A nanobody against a bacterial TfoX N-terminal domain-containing protein

The starting design was a 124-residue nanobody (VHH), and its target was a bacterial TfoX N-terminal domain-containing protein. None of the binders was made or assayed; all structures and binding effects were computed.

Target sequence: MPRKPAGKSTLKSNRTSVRKSAPAPDRKSDGFTEFVLDQLAEVRGVTCRAMFGGYGLYQNATFFGIIHRGRLYFKTDERTRTAYVARGMKPFRPNSKQTLKSYYEVPVEVIEDAEQLVTWATQASA

Starting design: QVQLVESGGGLVQAGGSLRLSCAASGFTSSNYVAAWFRRAPGKEREFVAAINLYFGTTYYTDSVKGRFTISRDHAKNTVSLQMNSLRPEDTAVYYCARVRRARPYDYMEGADYWGQGTRVTVSA

Co-folded model of the target and the binder:
Amino acid sequence: MPRKPAGKSTLKSNRTSVRKSAPAPDRKSDGFTEFVLDQLAEVRGVTCRAMFGGYGLYQNATFFGIIHRGRLYFKTDERTRTAYVARGMKPFRPNSKQTLKSYYEVPVEVIEDAEQLVTWATQASA
Amino acid sequence: QVQLVESGGGLVQAGGSLRLSCAASGFTSSNYVAAWFRRAPGKEREFVAAINLYFGTTYYTDSVKGRFTISRDHAKNTVSLQMNSLRPEDTAVYYCARVRRARPYDYMEGADYWGQGTRVTVSA
């Protein structure tokens, strides 16, 4: 539940409050990340590291995905990108000036299906 | 520990309505799929409806589409199933479940916590 802020445990410079207010009631950046990681639970070696503005996804040492503002992006190549484009997905734009052309948004219908998400993640981390 | 408690079952005549509720407690994360299943006498459990608690997306088995509505009340931490236009074949014990590693329409495999069930009887 809590996207809290409050307090006190590790206290000092943790002024609490980091990303708590951005998500909608049903969609939180931490909650989204937890859902994605649960959907990927059968993929061995997946880890998630905080990054500016989001999270990076790794399988072992391989960076393969990005979570940013409640959206998921996977690394693509010329072969795998076709499936993303066919579903109208766009490349990741971390800001108005940049586009990471090899990372495409993963469609919600894929995220909601653990079997498909695992397939797409395995392709992205290969 | 996670607990799921269903309520709202009962006896109703065909064409009537019931609203089932599933109260959840003990969850440390709020982002799952919540699902309703049912078991008619002499049959196996079958999927009825699911809601993805993060995306708000809902799914229904064909026989209940247009008649049943699954919803979540964030303030009460409950998931409800509104059942309208009930038919005798809807008679069953209804179970709510938490589903991890969800795959739409194939939710049984990921159901890891179950309620005890609430009985719904629809008389002709």

Residues are numbered sequentially along each chain, without an antibody numbering scheme. The nanobody sat across two largely helical stretches of the target, K28 to E42 and V108 to E115. There the target offered a hydrophobic patch of F32, F35, V108 and I111, together with the acidic E34, D38, E42, E112, D113 and E115.

In the binder's CDR2, F55 covered the hydrophobic patch, while Y54 lay against target G31 and F32 and hydrogen-bonded to the backbone of target K28. Binder T57 and Y59 both hydrogen-bonded to target E112. In CDR1, S29 hydrogen-bonded to target E34, and N31 rested on target G31 and F35. In CDR3, R100, R101 and R103 formed salt bridges with target D38, E42 and E115, respectively. The backbone of binder A102 hydrogen-bonded to target Q39 and A114, and binder P104 leaned on target E112 and D113.

1. The D106N mutant was predicted to bind the target better than the starting design. This CDR3 position had no lasting contact with the target as either aspartate or asparagine, so direct contacts did not explain the gain. Removing a negative charge may have eased repulsion from the acidic site or changed how the loop settled. The pose shifted: binder R103 now paired with target E42, binder Y54 rested only on target G31, and binder N31 merely brushed the surface. D106N was carried forward.

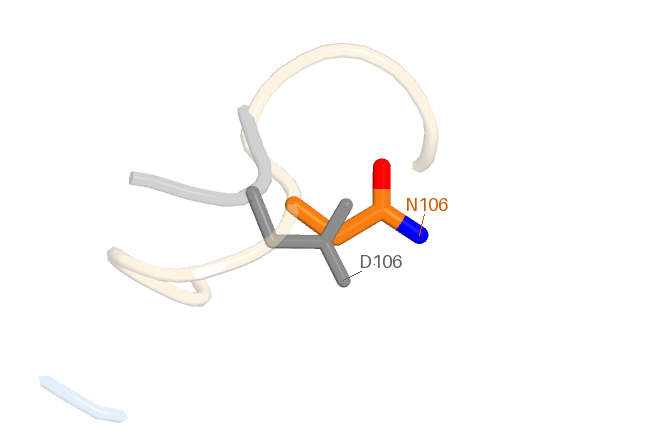
D106N, with no target residue near enough to draw; in the close-ups, old side chains are gray, new ones orange and target residues blue. Throughout, dashed lines are the polar contacts of just the one model drawn; the text counts only contacts that most of the models share.

2. Mutant Y54N+Y105R, modelled against the target, showed a large loss in affinity relative to the best design so far. Binder Y54 had lain on target G31, and Y105 in CDR3 had only grazed target D113. The mutant could not be placed reliably, so its contacts were unknown. A glycine leaves an open stretch of helix that a ring can cover better than a small amide, which suggested a cost at position 54, though either mutation could have been responsible.

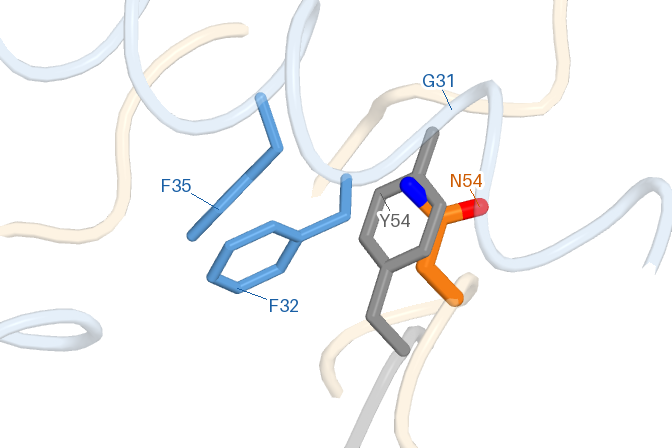
Y54N, shown with target G31, F32 and F35.

3. For Y54E, the computed verdict was much weaker binding. The contact of binder Y54 with target G31 gave way to a complex with no dependable pose. This mutation stood alone, so it showed that position 54 mattered. Glutamate probably did double harm, removing a ring from beside the hydrophobic patch and bringing a negative charge to an already acidic site.

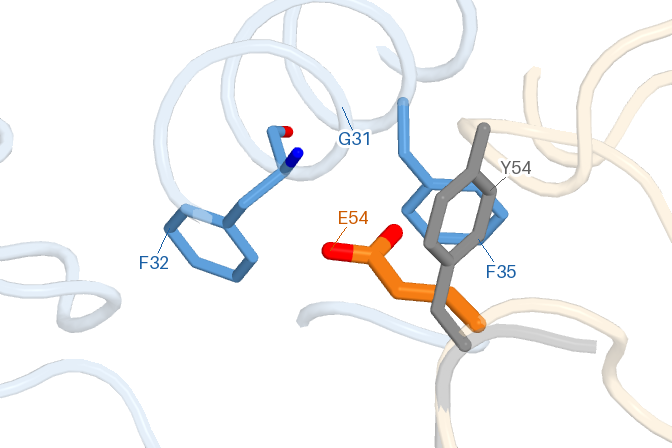
Y54E laid onto the earlier design's pose, with target G31, F32 and F35.

4. The P104Y+Y105N form was expected to grip the target far less tightly. In CDR3, P104 had rested on target E112 and D113, with Y105 at the fringe of target D113. No convincing arrangement emerged for the mutant. Replacing adjacent residues may have reshaped the loop that presented the backbone of binder A102, but their separate effects were unresolved.

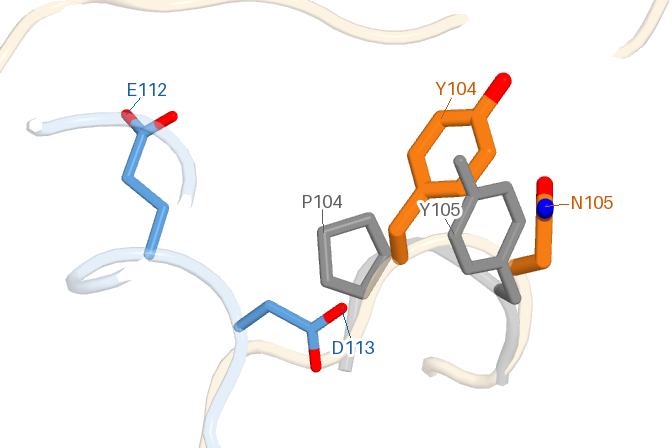
P104Y+Y105N laid onto the earlier design's pose, with target E112 and D113.

5. The Y54F+F55Y mutant was predicted to bind worse. The exchange in effect moved a hydroxyl from one CDR2 ring to the next. In a shifted pose, binder F54 spread over target G31, F32 and F35, whereas binder Y55 kept target V108 and E112 but gave up F32, F35 and I111. Binder R101 also left target A41. A hydroxyl is costly to bury among nonpolar groups, so position 55 seemed the likelier source of the loss, although it was not changed alone.

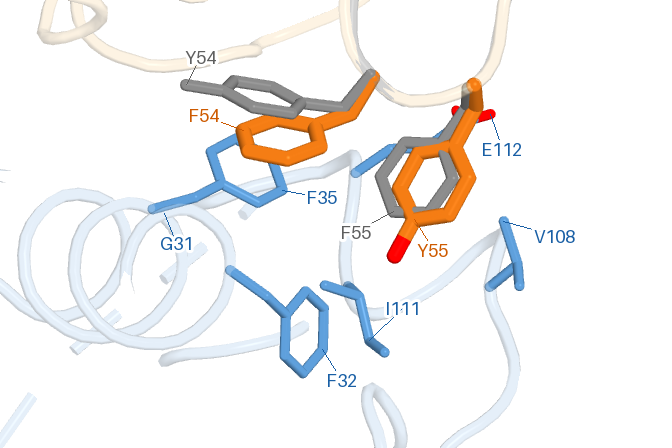
Y54F+F55Y, with the old binder laid onto the new pose, among target G31, F32, F35, V108, I111 and E112.

6. Mutant R100Y showed a large loss in computed affinity. Binder R100 had both lain against target D38 and formed a salt bridge with it, and with tyrosine there the binder found no credible pose. Tyrosine can donate a hydrogen bond to a carboxylate but cannot balance its charge. The ion pair therefore appeared to be an anchor for CDR3.

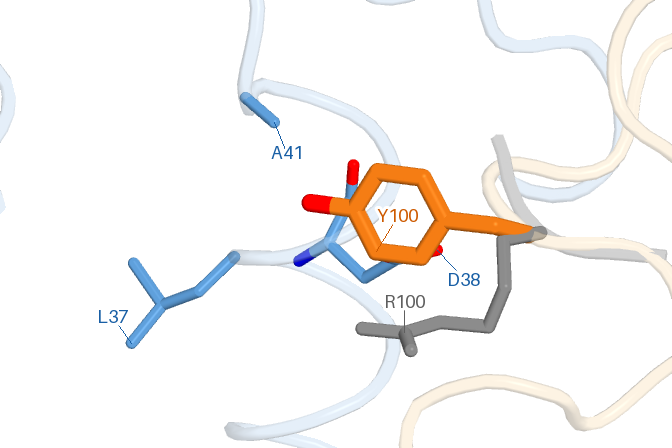
R100Y laid onto the earlier design's pose, with target L37, D38 and A41.

7. With R101V in the binder, predicted binding worsened. R101 had formed a salt bridge with target E42, lain along target D38 and A41, and hydrogen-bonded to D38 through its own backbone. Valine only skimmed target D38, Q39 and A114, presumably for want of arginine's reach and charge. The pose shifted and brought binder A102 against target F35, but that did not make up the difference.

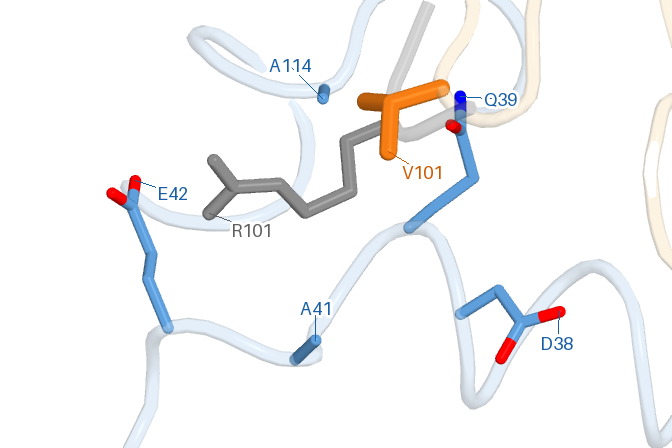
R101V, shown with target D38, Q39, A41, E42 and A114.

8. The Y32G+Y54K form was modelled as holding the target far less tightly. Binder Y32, in CDR1, had made only glancing contact with target F35, and binder Y54 had covered target G31. The mutant's placement was too uncertain to interpret. Lysine may have been a poor substitute for a flat ring despite its positive charge, and glycine may have loosened CDR1.

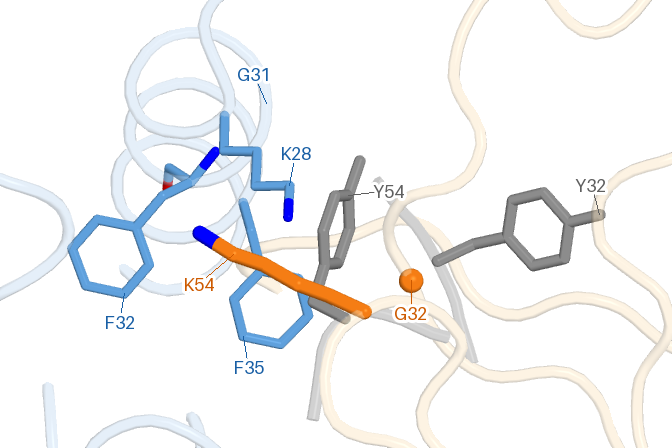
Y32G+Y54K laid onto the earlier design's pose, with target K28, G31, F32 and F35.

9. The N31R+T57Y mutant was predicted to bind much worse. Binder N31 had scarcely reached target E34 and F35, but binder T57 had sat against target E112 and hydrogen-bonded to it. No trustworthy pose remained. Tyrosine carries its hydroxyl much farther from the backbone than threonine does and may have overshot the glutamate, although crowding by the new arginine was also possible.

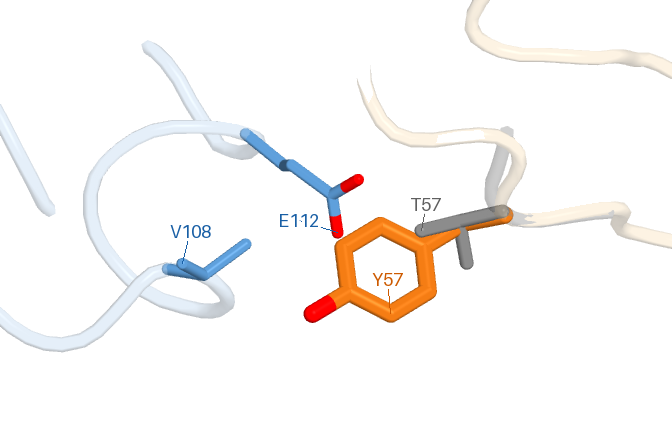
T57Y laid onto the earlier design's pose, with target V108 and E112.

10. Mutant S29K, modelled against the target, lost affinity. Binder S29 had hydrogen-bonded to target E34, and the lysine lay against the same residue and formed a salt bridge as the pose shifted. These contacts did not account for the loss. An exposed ion pair may have repaid too little of the cost of ordering a long side chain and stripping away its water.

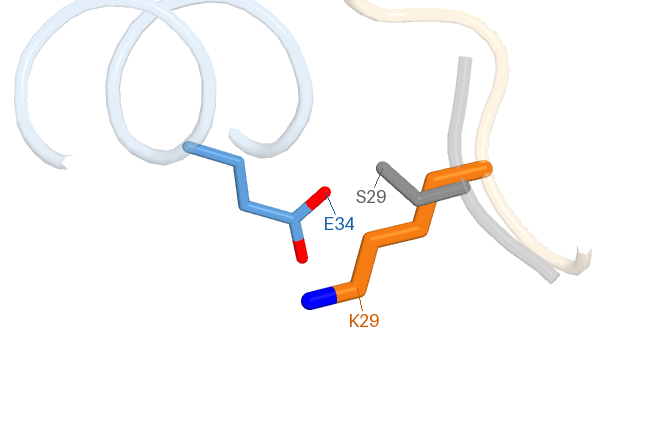
S29K, shown with target E34.

11. For Y54I+R101Y, the computed verdict was sharply worsened binding. The mutations removed the binder's ring from target G31 and its arginine from target D38, A41 and E42, leaving no well-defined complex. Both positions had already proved sensitive when changed alone. Branched isoleucine probably could not imitate a flat ring, nor neutral tyrosine an arginine, but the share of each was unknown.

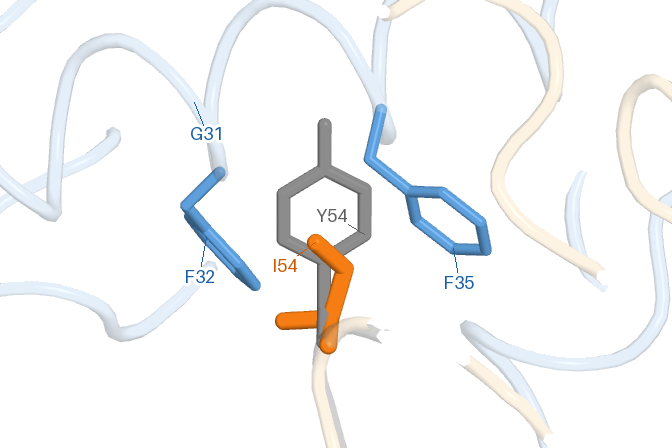
Y54I laid onto the earlier design's pose, with target G31, F32 and F35.

12. The P104L+Y105L form was expected to grip the target less tightly. The binder took up a different pose in which neither leucine stayed in touch with the target. The contact of P104 with target E112 and D113 was gone, as was the slight one made by Y105. Added hydrophobic bulk apparently had little to offer this acidic part of the surface.

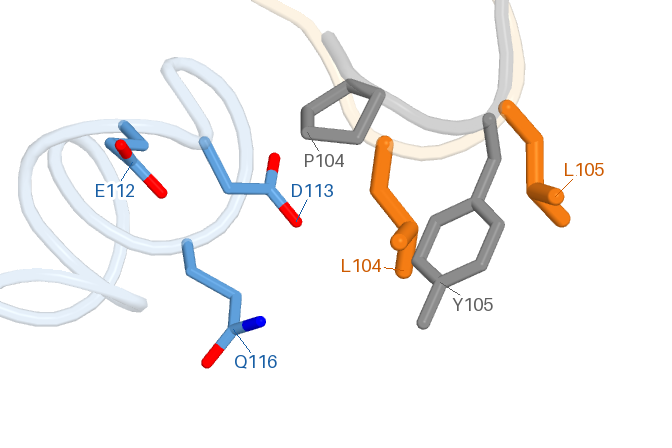
P104L+Y105L, shown with target E112, D113 and Q116.

13. The N31L+R103N mutant was predicted to bind worse. Binder L31 lost even the light contact that asparagine had made with target E34 and F35. Binder R103 had paired with target E42 and rested on A114, whereas N103 only brushed target E112 through E115. As the pose shifted, binder F55 left target F35, and binder R101 lost its backbone hydrogen bond to target D38. The cost thus seemed to extend to residues that had not been mutated.

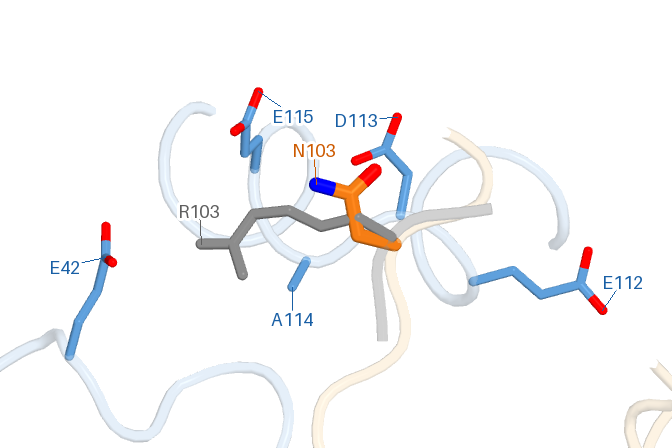
R103N, shown with target E42, E112, D113, A114 and E115.

14. Mutant N52F+Y59R showed a gain in computed affinity over the best design so far, which still carried only D106N. In CDR2, N52 had hardly reached target F35 and E112, but in the shifted pose F52 settled against both. Binder R59 replaced the tyrosine's hydrogen bond to target E112 with a salt bridge. Fuller cover of the hydrophobic patch and a matching charge beside it were both plausible contributors, and neither was tested alone. Both mutations were carried forward.

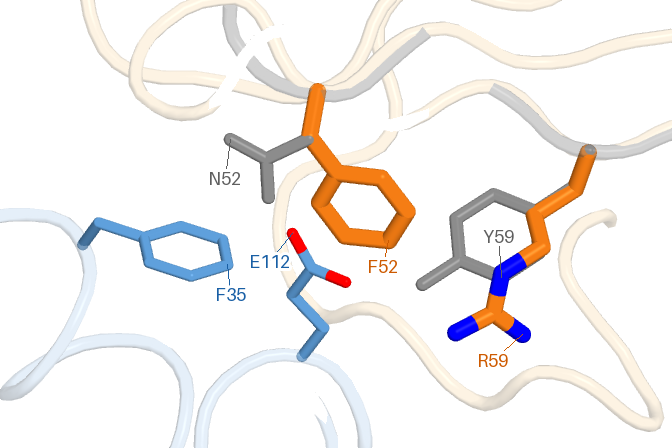
N52F+Y59R, with the old binder laid onto the new pose, beside target F35 and E112.

15. With D112A in the binder, predicted binding worsened. This CDR3 residue, distinct from target E112, made no persistent contact before or after the change. The pose nevertheless shifted, and binder R100 no longer lay snugly against target D38. The aspartate may have supported the loop's shape from within. Removing negative charge was evidently no general recipe for this acidic site.

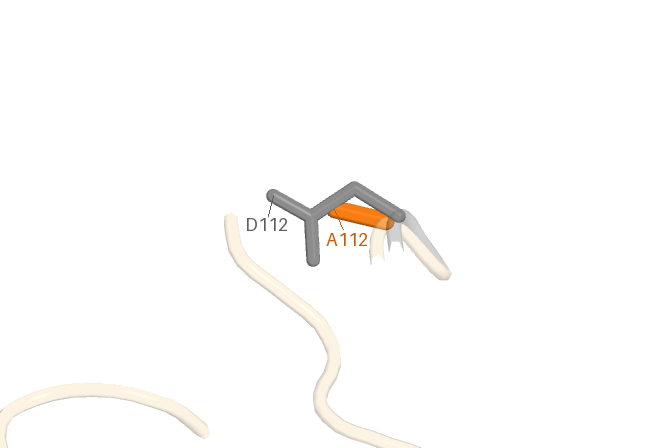
D112A, with the old binder laid onto the new pose and no target residue near enough to draw.

16. The Y54F+P104R form was predicted to grip the target more tightly than the best design so far. In that design, binder Y54 had rested on target F32; after a shift in pose, F54 covered both G31 and F32. Binder R104 kept the proline's contact with target D113 and added a hydrogen bond to it through its own backbone. Unlike proline, arginine has a backbone NH to donate, and its charge probably suited the acidic surroundings. The gain could not be divided between the mutations, but it strengthened the suspicion that F55Y had caused the loss in mutant 5. Both were kept.

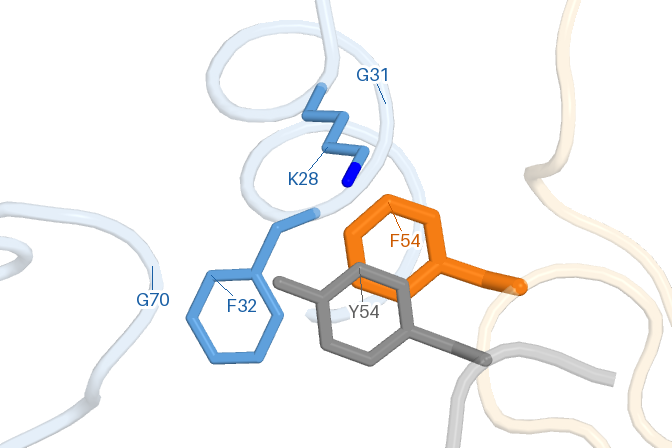
Y54F, shown with target K28, G31, F32 and G70.

The best design overall was N52F+Y54F+Y59R+P104R+D106N. It was predicted to bind far better than the starting design, and its interface was modelled with confidence.

Final design: QVQLVESGGGLVQAGGSLRLSCAASGFTSSNYVAAWFRRAPGKEREFVAAIFLFFGTTRYTDSVKGRFTISRDHAKNTVSLQMNSLRPEDTAVYYCARVRRARRYNYMEGADYWGQGTRVTVSA

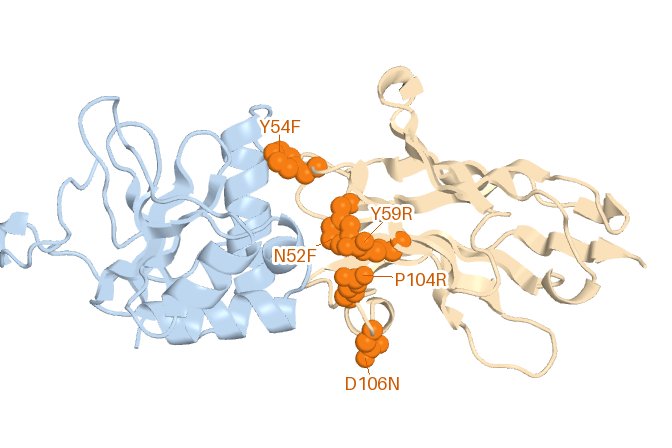
The whole final complex, with the target pale blue, the binder pale orange and the side chains that differ from the start as orange spheres.

The predictions favored a binder with an aromatic core and positive charges around it. Phenylalanines at binder positions 52, 54 and 55 together covered target G31, F32, F35, V108 and I111. Beside them, a small hydroxyl-bearing side chain at 57 and an arginine at 59 held target E112, while serine at 29 suited target E34 better than lysine did. In CDR3, the models favored arginines at 100 and 101 against target D38 and A41, with backbone hydrogen bonds from binder A102 to target Q39 and A114 and from binder R104 to target D113. Away from the contacts, they preferred asparagine to aspartate at binder 106, but aspartate to alanine at binder 112.

The clearest things to avoid, by the same predictions, were an acid at binder position 54 and the loss of arginine at 100 or 101. Paired mutations also cast doubt on other nonaromatic residues at 54, tyrosine at 55 or 57, leucine or tyrosine at 104, and replacement of binder N31, Y32, R103 or Y105.